Biochemist: The target is a RidA family protein from unclassified Candidatus Bathyarchaeota, possibly one domain of it: MSRKVIAPGDLISGAVVVGNLVFTAGMTGGSGDTETQIRNTFKRLKEVLEKAGTSLENVVKATVYLKDLSDREKYLNKIWKEMFPKNPPARTCIEVGLAGDTRVEIEMVAVIPEK

The starting design is a 94-residue minibinder: ETARELMERIRRLMKRYGMEDDFMMIEQYLDMDESELETEREIVEDMYEDYERELERGDDKNRRRIYQILEIIEVILRLIEALLEELRRRRRSR

The predicted pose of the binder on its target:
Amino acid sequence: MSRKVIAPGDLISGAVVVGNLVFTAGMTGGSGDTETQIRNTFKRLKEVLEKAGTSLENVVKATVYLKDLSDREKYLNKIWKEMFPKNPPARTCIEVGLAGDTRVEIEMVAVIPEK
Amino acid sequence: ETARELMERIRRLMKRYGMEDDFMMIEQYLDMDESELETEREIVEDMYEDYERELERGDDKNRRRIYQILEIIEVILRLIEALLEELRRRRRSR
């Protein structure tokens, strides 16, 4: 089964497609308060998913990396409900070290729907 | 100034300030379409505004770092504009 690269970079591709599955890179949202970073992370994820032929509604797995796990209750869950109002993906959310001013990083697995 | 010249200037600034890992996303900009680049411009403009507000708060220990970041961001914004103009020019010539 061949692989297709989306938004290739020198070290990291924005996403890789294998069959009908899309695996995104971990995306961040620049700087700002945590809510701003989460919303900008979703903007980047939406763009790469659309370029791969899918959308947020087809996401089946998400992994969230937070600098501070308390941000899950304070900011993430509200935005998550806005972005995934129906049939949310399986989610893992953990606290880890992130570079610089980064508060959040998210990667996703989505399905490309059949025509 | 061409997109290539702007990219090289950003790389030099990142190396000079020890920030090579901070702005790695710019290496993907050459492959982006108009919608992606407009989204990046919005994000980078938000970053610029956030850092400007931080300078107004007057934390002397961070001022030099913030000025270095703002210098890089200004060139990134010019790069995005140059790339958007090139894509719009190609669309008009069809």
């Amino acid at each position: 089964m061949s692989r297709k690269v989306i938004a290739p970079g020198d070290l990291i591709s924005g996403a890789v497609v294998v069959g009908n599955l899309v695996f995104t890179a971990g995306m961040t949202g620049g700087s700002g308060d945590t809510e701003t970073q989460i919303r900008n992370t979703f903007k980047r994820l939406k763009e790469v998913l659309e370029k791969a032929g899918t959308s947020l509604e087809n996401v089946v797995k998400a992994t969230v990396y937070l600098k501070d796990l308390s941000d899950r209750e304070k900011y993430l869950n509200k935005i998550w409900k806005e972005m995934f109002p129906k049939n949310p993906p399986a989610r893992t959310c953990i606290e880890v070290g992130l570079a610089g001013d980064t508060r959040v990083e998210i990667e996703m697995v989505a399905v490309i729907p059949e025509k | 100034e061409t997109a290539r010249e702007l990219m090289e200037r950003i790389r030099r600034l990142m190396k000079r300030y020890g920030m090579e890992d901070d702005f790695m996303m710019i290496e993907q900009y050459l492959d982006m379409d108009e919608s992606e680049l407009e989204t990046e411009r919005e994000i980078v403009e938000d970053m610029y505004e956030d850092y400007e507000r931080e300078l107004e708060r007057g934390d002397d220990k961070n001022r030099r770092r913030i000025y270095q970041i703002l210098e890089i961001i200004e060139v990134i914004l010019r790069l995005i504009e140059a790339l958007l103009e090139e894509l719009r020019r190609r669309r008009r010539s069809r």

Where does it sit?

Structural biologist: Its third helix lies along a target helix bearing Asn40, Lys43, Arg44, Glu47 and Lys51, and reaches the target's Gly30–Gly32 loop and Asp101. Binder residues 24 to 31 meet another target loop, around Pro8 to Ile12. Every structure and outcome here is a model's prediction, and none is an experimental measurement.

Biochemist: What does the first trial, I43K, do?

Structural biologist: It is predicted to bind worse. The binder's Ile43, on its third helix, rests against the target's Asn40 and Arg44, and with lysine the model cannot place the binder reliably. A positive charge beside Arg44 is probably unwelcome. The starting design stays.

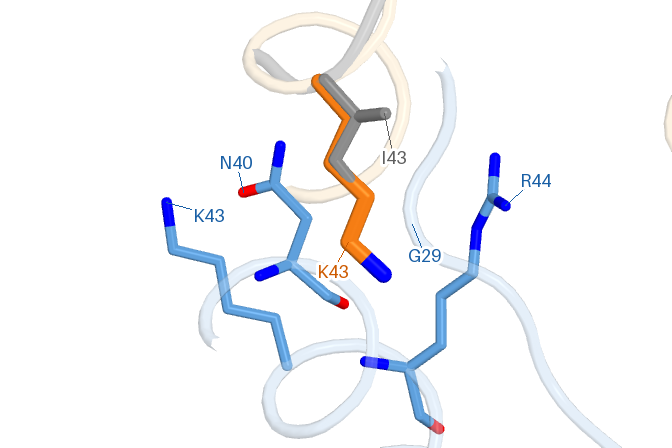
I43K overlaid on the earlier pose, with the old side chain gray, the new one orange, and target residues including Asn40, Lys43 and Arg44 blue. These views use one predicted model apiece and draw its polar contacts as dashes; the text follows the consensus of the predictions, so the two can differ.

Biochemist: How about M25E, in a binder loop?

Structural biologist: Predicted affinity increases sharply. Met25 only grazes the target's Arg44, whereas Glu25 lies along target residues Gly9 to Leu11 and hydrogen-bonds to the backbone of Asp10, Leu11 and Ile12. A carboxylate can accept bonds from several backbone NH groups at once, which may explain the gain. The binder's Gln28 and Asp31 also pick up backbone bonds to the target's Ala7. This becomes the best design so far.

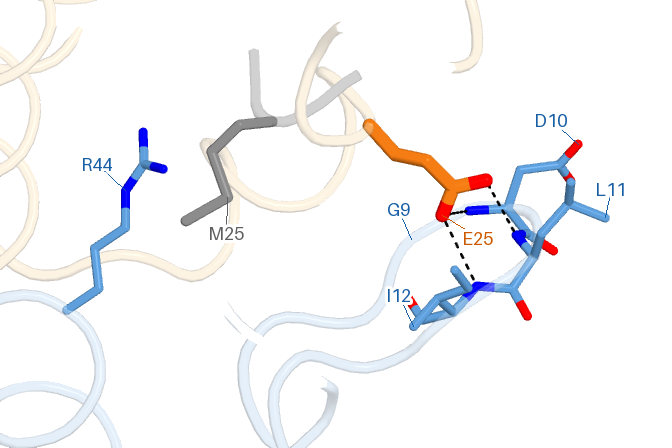
M25E with the target's Gly9 to Ile12 and Arg44.

Biochemist: And E54M on top of that?

Structural biologist: The binder is less likely to bind, by the model. Glu54, on the third helix, has no consistent partner, and methionine merely brushes the target's Asp33. Meanwhile the binder's Asp31 loses its hold on the target's Ala7, so the cost may lie elsewhere in the interface. The change is dropped.

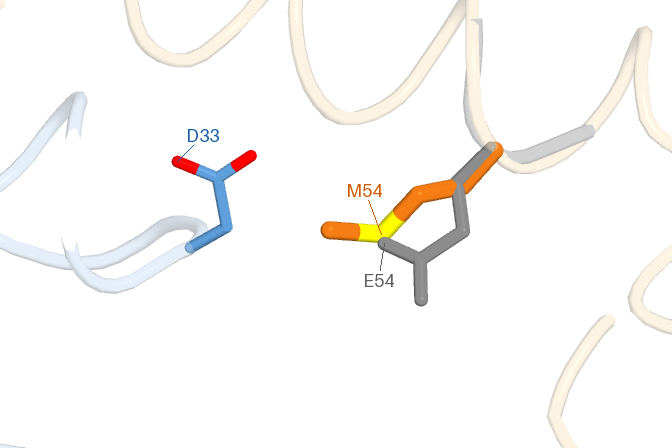
E54M near the target's Asp33, with the old binder overlaid on the new pose.

Biochemist: What happens with D22L?

Structural biologist: It is predicted to destabilize the complex severely. The binder's Asp22, in a loop, makes only glancing contact with the target's Gly100, yet leucine leaves the binder's position uncertain. So small a contact doesn't explain so large a loss.

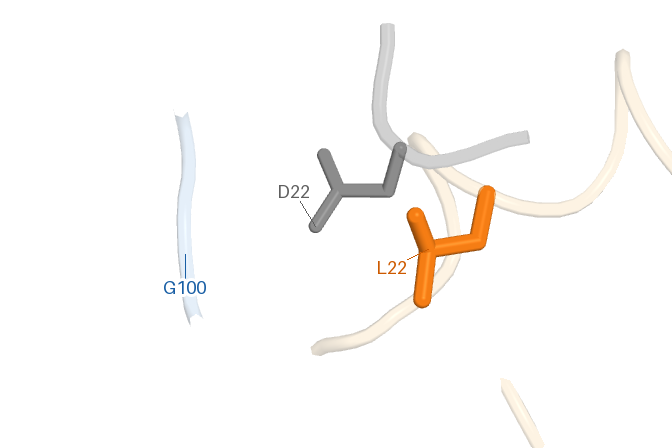
D22L near the target's Gly100.

Biochemist: What about D21T and E40D together?

Structural biologist: The pair is predicted to bind far worse, with no dependable placement. The binder's Asp21, in the loop, just skims the target's Ala99, while its Glu40, on the third helix, forms a salt bridge with the target's Arg44. Aspartate may be too short for that bridge, but this trial cannot separate the two changes.

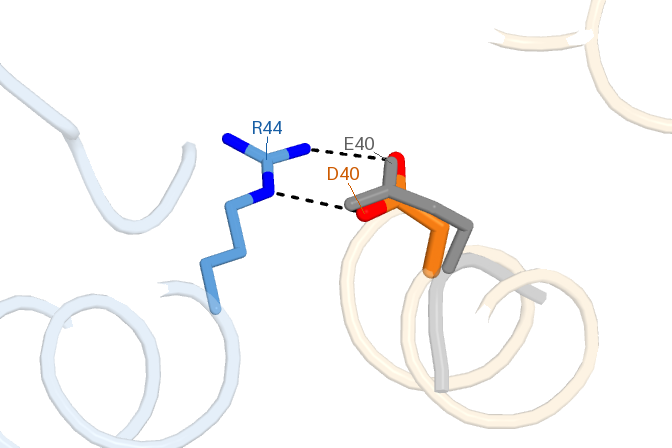
E40D, one of the two changes, with the target's Arg44.

Biochemist: How does Q28E fare, on the second helix?

Structural biologist: Predicted affinity falls steeply. The binder's Gln28 touches the target's Ala7 and hydrogen-bonds to its backbone; with glutamate, no trustworthy arrangement emerges. The shapes are similar, but glutamate lacks the amide hydrogen-bond donor and adds a charge, and either could matter.

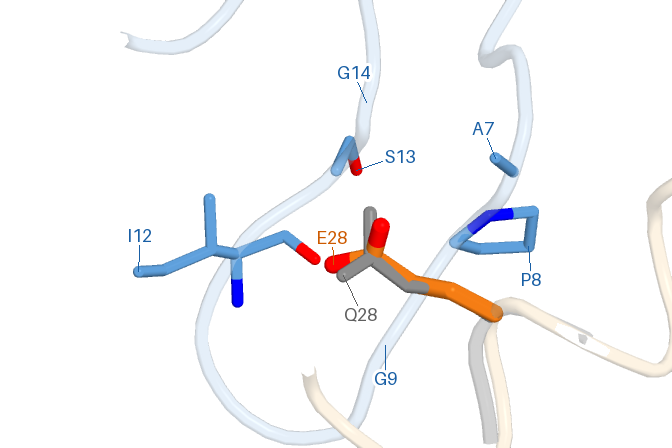
Q28E overlaid on the earlier pose, with target residues including Ala7, Pro8 and Ile12.

Biochemist: And E27R combined with Q28E?

Structural biologist: That too is much less likely to bind, by the model. The binder's Glu27 sits against the target's Gly9, and Gln28 against Ala7, but the variant has no convincing fit. Q28E alone already carries a large predicted penalty, so we learn only that arginine doesn't rescue it.

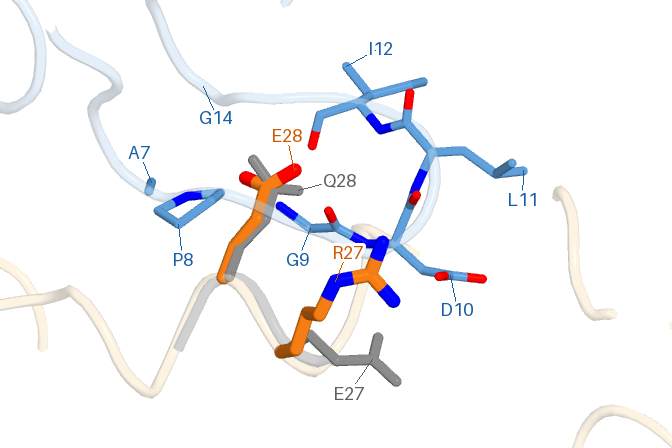
E27R and Q28E overlaid on the earlier pose, with the target's Ala7 to Ile12.

Biochemist: What does E27K do by itself?

Structural biologist: It is predicted to bind much worse. Where Glu27 leans on the target's Gly9, lysine leaves the model unsure how the proteins meet. The target's Asp10 is next door, so simple charge matching might have favored lysine; the contacts don't account for this result.

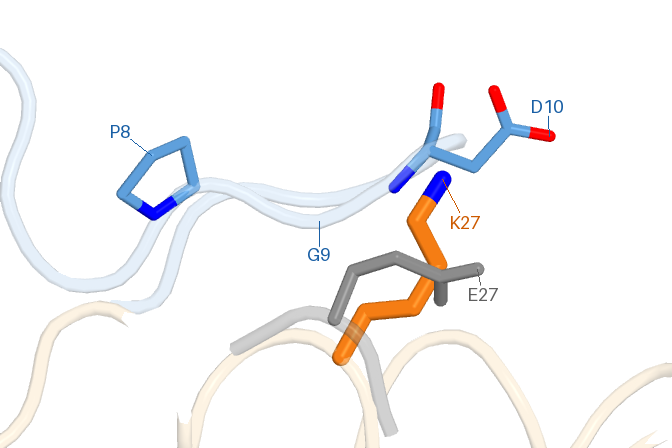
E27K overlaid on the earlier pose, with the target's Pro8, Gly9 and Asp10.

Biochemist: Further along that helix, what about D31Q?

Structural biologist: The change is predicted to destabilize the complex greatly. The binder's Asp31 contacts the target's Ala7 and Pro8, hydrogen-bonds to the Ala7 backbone, and holds the target's Lys51 through a salt bridge and a backbone hydrogen bond. Glutamine still touches Ala7 and Pro8 but makes none of those polar links. A short acid seems suited to joining the target's loop and helix here.

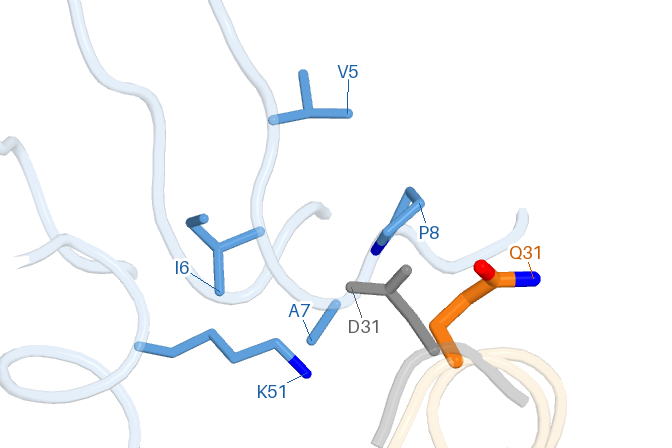
D31Q with target residues including Ala7, Pro8 and Lys51.

Biochemist: Back in the binder's loop, how does D22T do?

Structural biologist: Predicted affinity decreases by a wide margin. Asp22's faint contact with the target's Gly100 gives way to no lasting contact, and the binder's Glu25 slips off the target's Gly9 and Asp10. Since leucine also fares poorly here, aspartate may help shape the loop that presents Glu25.

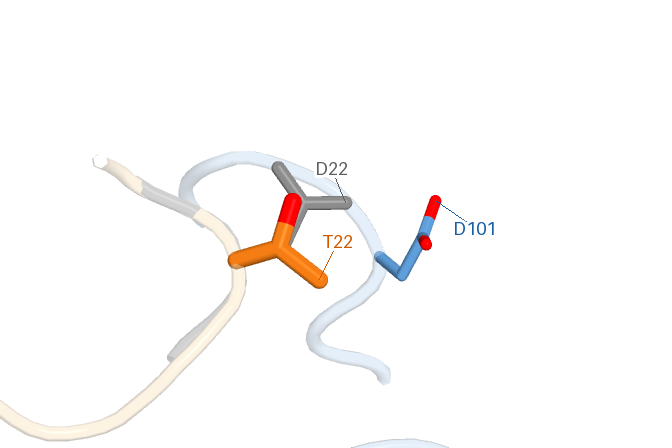
D22T near the target's Asp101, with the old binder overlaid on the new pose.

Biochemist: And D22E with E25L?

Structural biologist: By the model, this variant is far less likely to bind, and its position is unresolved. Leucine's side chain cannot reproduce Glu25's hydrogen bonds to the backbone of the target's Asp10 to Ile12. That is a plausible cause, but lengthening Asp22 near the target's Gly100 could also contribute.

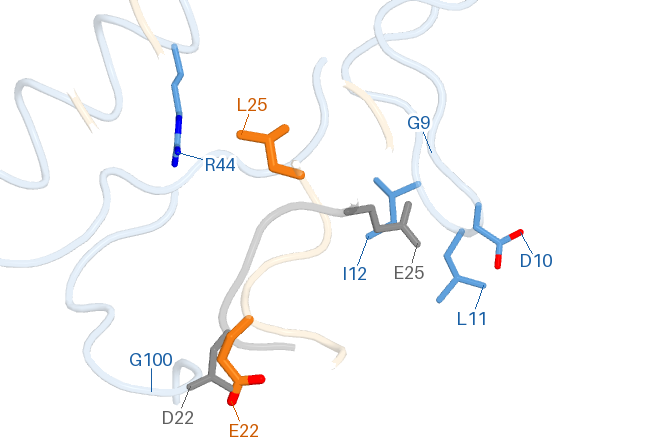
D22E and E25L overlaid on the earlier pose, with target residues including Gly9 to Ile12 and Gly100.

Biochemist: What of E25N with D31F?

Structural biologist: Together they are predicted to bind far worse, and the model finds no credible placement. Asparagine is shorter than Glu25 and uncharged, so it may miss the target's loop backbone, while phenylalanine cannot replace Asp31's salt bridge to the target's Lys51. Neither can be singled out, and M25E alone remains the best design so far.

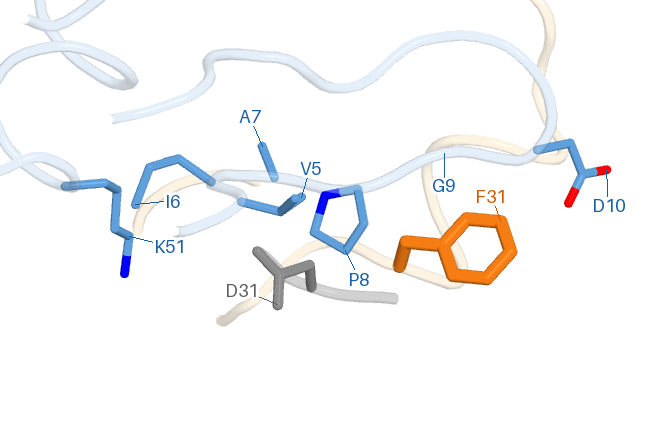
D31F, one of the two changes, with target residues including Ala7, Pro8 and Lys51.

Biochemist: On the third helix, what does I43R do?

Structural biologist: Predicted affinity drops heavily. Ile43's snug contact with the target's Asn40 and Arg44 gives way to an ill-defined complex. As with lysine, a long positive side chain probably sits badly near the target's Lys43 and Arg44.

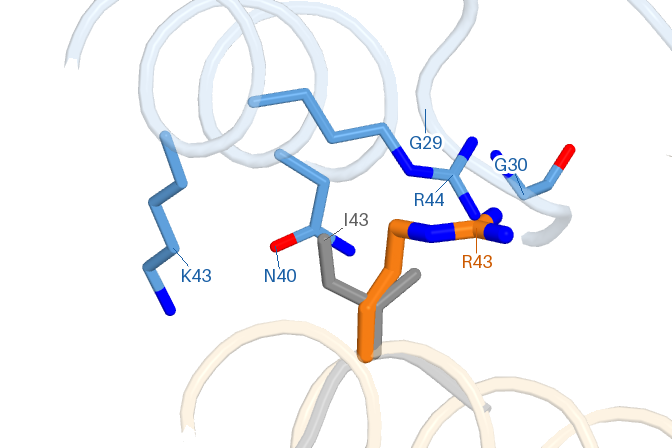
I43R overlaid on the earlier pose, with target residues including Asn40, Lys43 and Arg44.

Biochemist: How about D50S, on the same helix?

Structural biologist: It is predicted to stabilize the complex. Asp50 hydrogen-bonds to the target's Ser31 and the Gly32 backbone. Serine instead bonds to the target's Asp33, backbone included, and nestles against Thr36; a small neutral hydroxyl can plausibly approach that acid more easily. The binder also shifts, its own Asp33 gaining a salt bridge to the target's Lys51 while Glu25 lets go of the target's Gly9 and Asp10. This is now the best design so far.

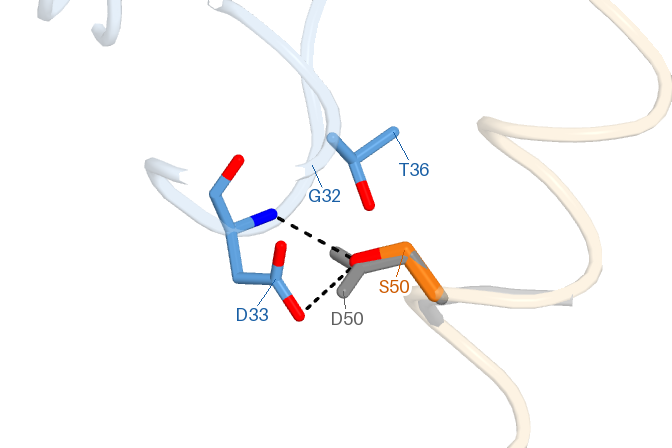
D50S with the target's Gly32, Asp33 and Thr36, the old binder overlaid on the new pose.

Biochemist: From there, what does I43F do?

Structural biologist: It is predicted to bind much worse. Ile43 now lies against the target's Asn40, Lys43 and Arg44, with a backbone hydrogen bond to Asn40, and phenylalanine yields no reliable fit. Charge cannot explain this one. All three replacements are larger than isoleucine, which suggests that space is limited.

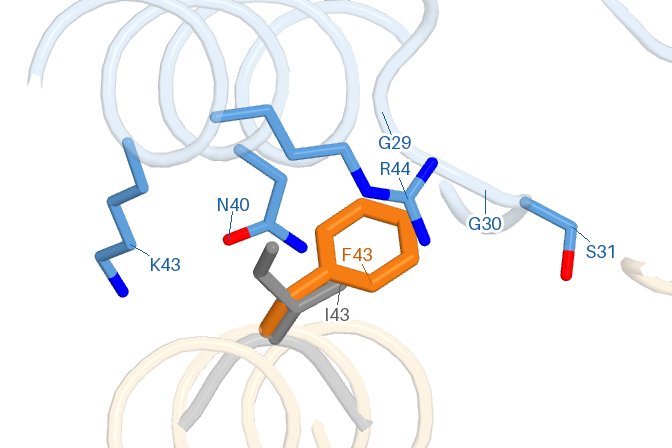
I43F overlaid on the earlier pose, with target residues including Asn40, Lys43 and Arg44.

Biochemist: And Y51N together with E54M?

Structural biologist: The model makes this pair more likely to bind. The binder's Tyr51 touches and hydrogen-bonds to the target's Ser31 and Gly32; asparagine keeps just the Ser31 bond. Met54, replacing a glutamate with no regular partner, settles against the target's Gly32 and Asp33. Elsewhere, the binder's Asp22 gains a bond to the target's Asp101 backbone, though Ser50 loses one to the target's Asp33.

Removing the ring may make room for methionine. However, E54M alone was unfavorable before D50S, and Y51N has no trial of its own, so neither gets sole credit. Both join the best design so far.

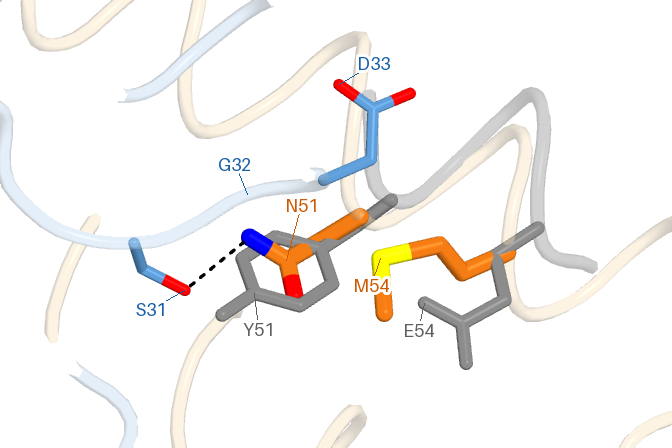
Y51N and E54M with the target's Ser31, Gly32 and Asp33.

Biochemist: What happens with E40W?

Structural biologist: Predicted affinity decreases. The binder's Glu40 forms a salt bridge with the target's Arg44, whereas tryptophan only rests against it. Contact with the ring apparently doesn't repay the lost charge pairing, so glutamate stays.

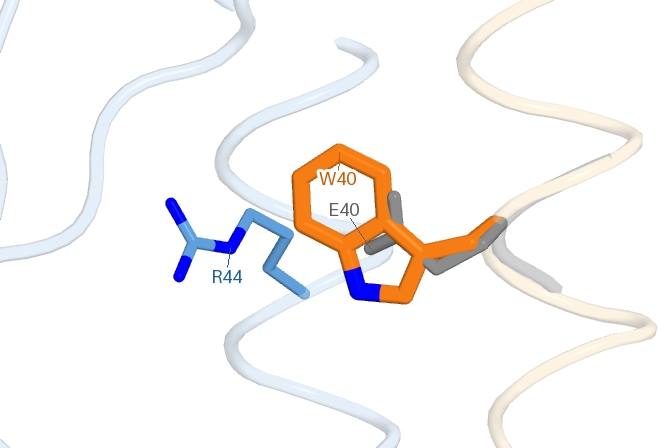
E40W with the target's Arg44.

Biochemist: Which design is best overall?

Structural biologist: The one carrying M25E, D50S, Y51N and E54M. It has a confidently modelled interface and is predicted to bind far better than the start: ETARELMERIRRLMKRYGMEDDFMEIEQYLDMDESELETEREIVEDMYESNERMLERGDDKNRRRIYQILEIIEVILRLIEALLEELRRRRRSR

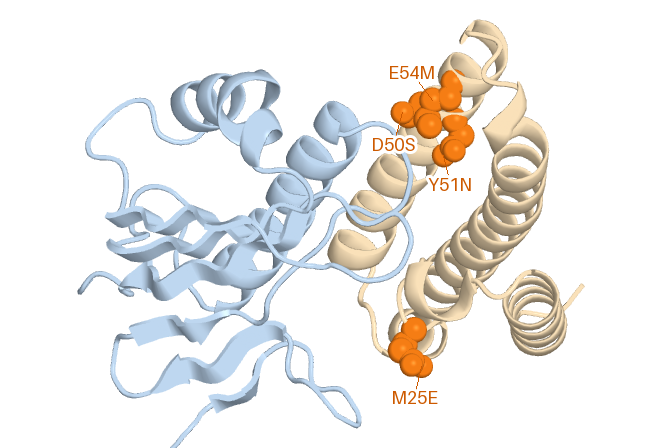
The final complex, with the target pale blue, the binder pale orange and the changed side chains as orange spheres.

Biochemist: So what does this target want from a binder?

Structural biologist: The predictions favor acidic and polar groups along its helix. The binder's Glu40 pairs with the target's Arg44, Asp46 with Lys43, and Asp33 and Glu36 with Lys51, while the binder's Ser35 and Thr39 hydrogen-bond to the target's Glu47. Among these, binder position 43 favors compact, hydrophobic isoleucine over lysine, arginine or phenylalanine.

At the target's Gly30–Asp33 loop, they favor small polar side chains at binder positions 50 and 51, flanked by methionines at 47 and 54, with 51 and 54 supported only as a pair. The binder's Asp22 and Arg65 engage the target's Asp101.

They also favor keeping the binder's Glu25, Glu27, Gln28 and Asp31, although that evidence predates the shift with D50S and these residues are not among the final modelled contacts. Avoid replacing Asp22, adding bulk or positive charge at position 43, or giving up the salt bridges to the target's Arg44 and Lys51.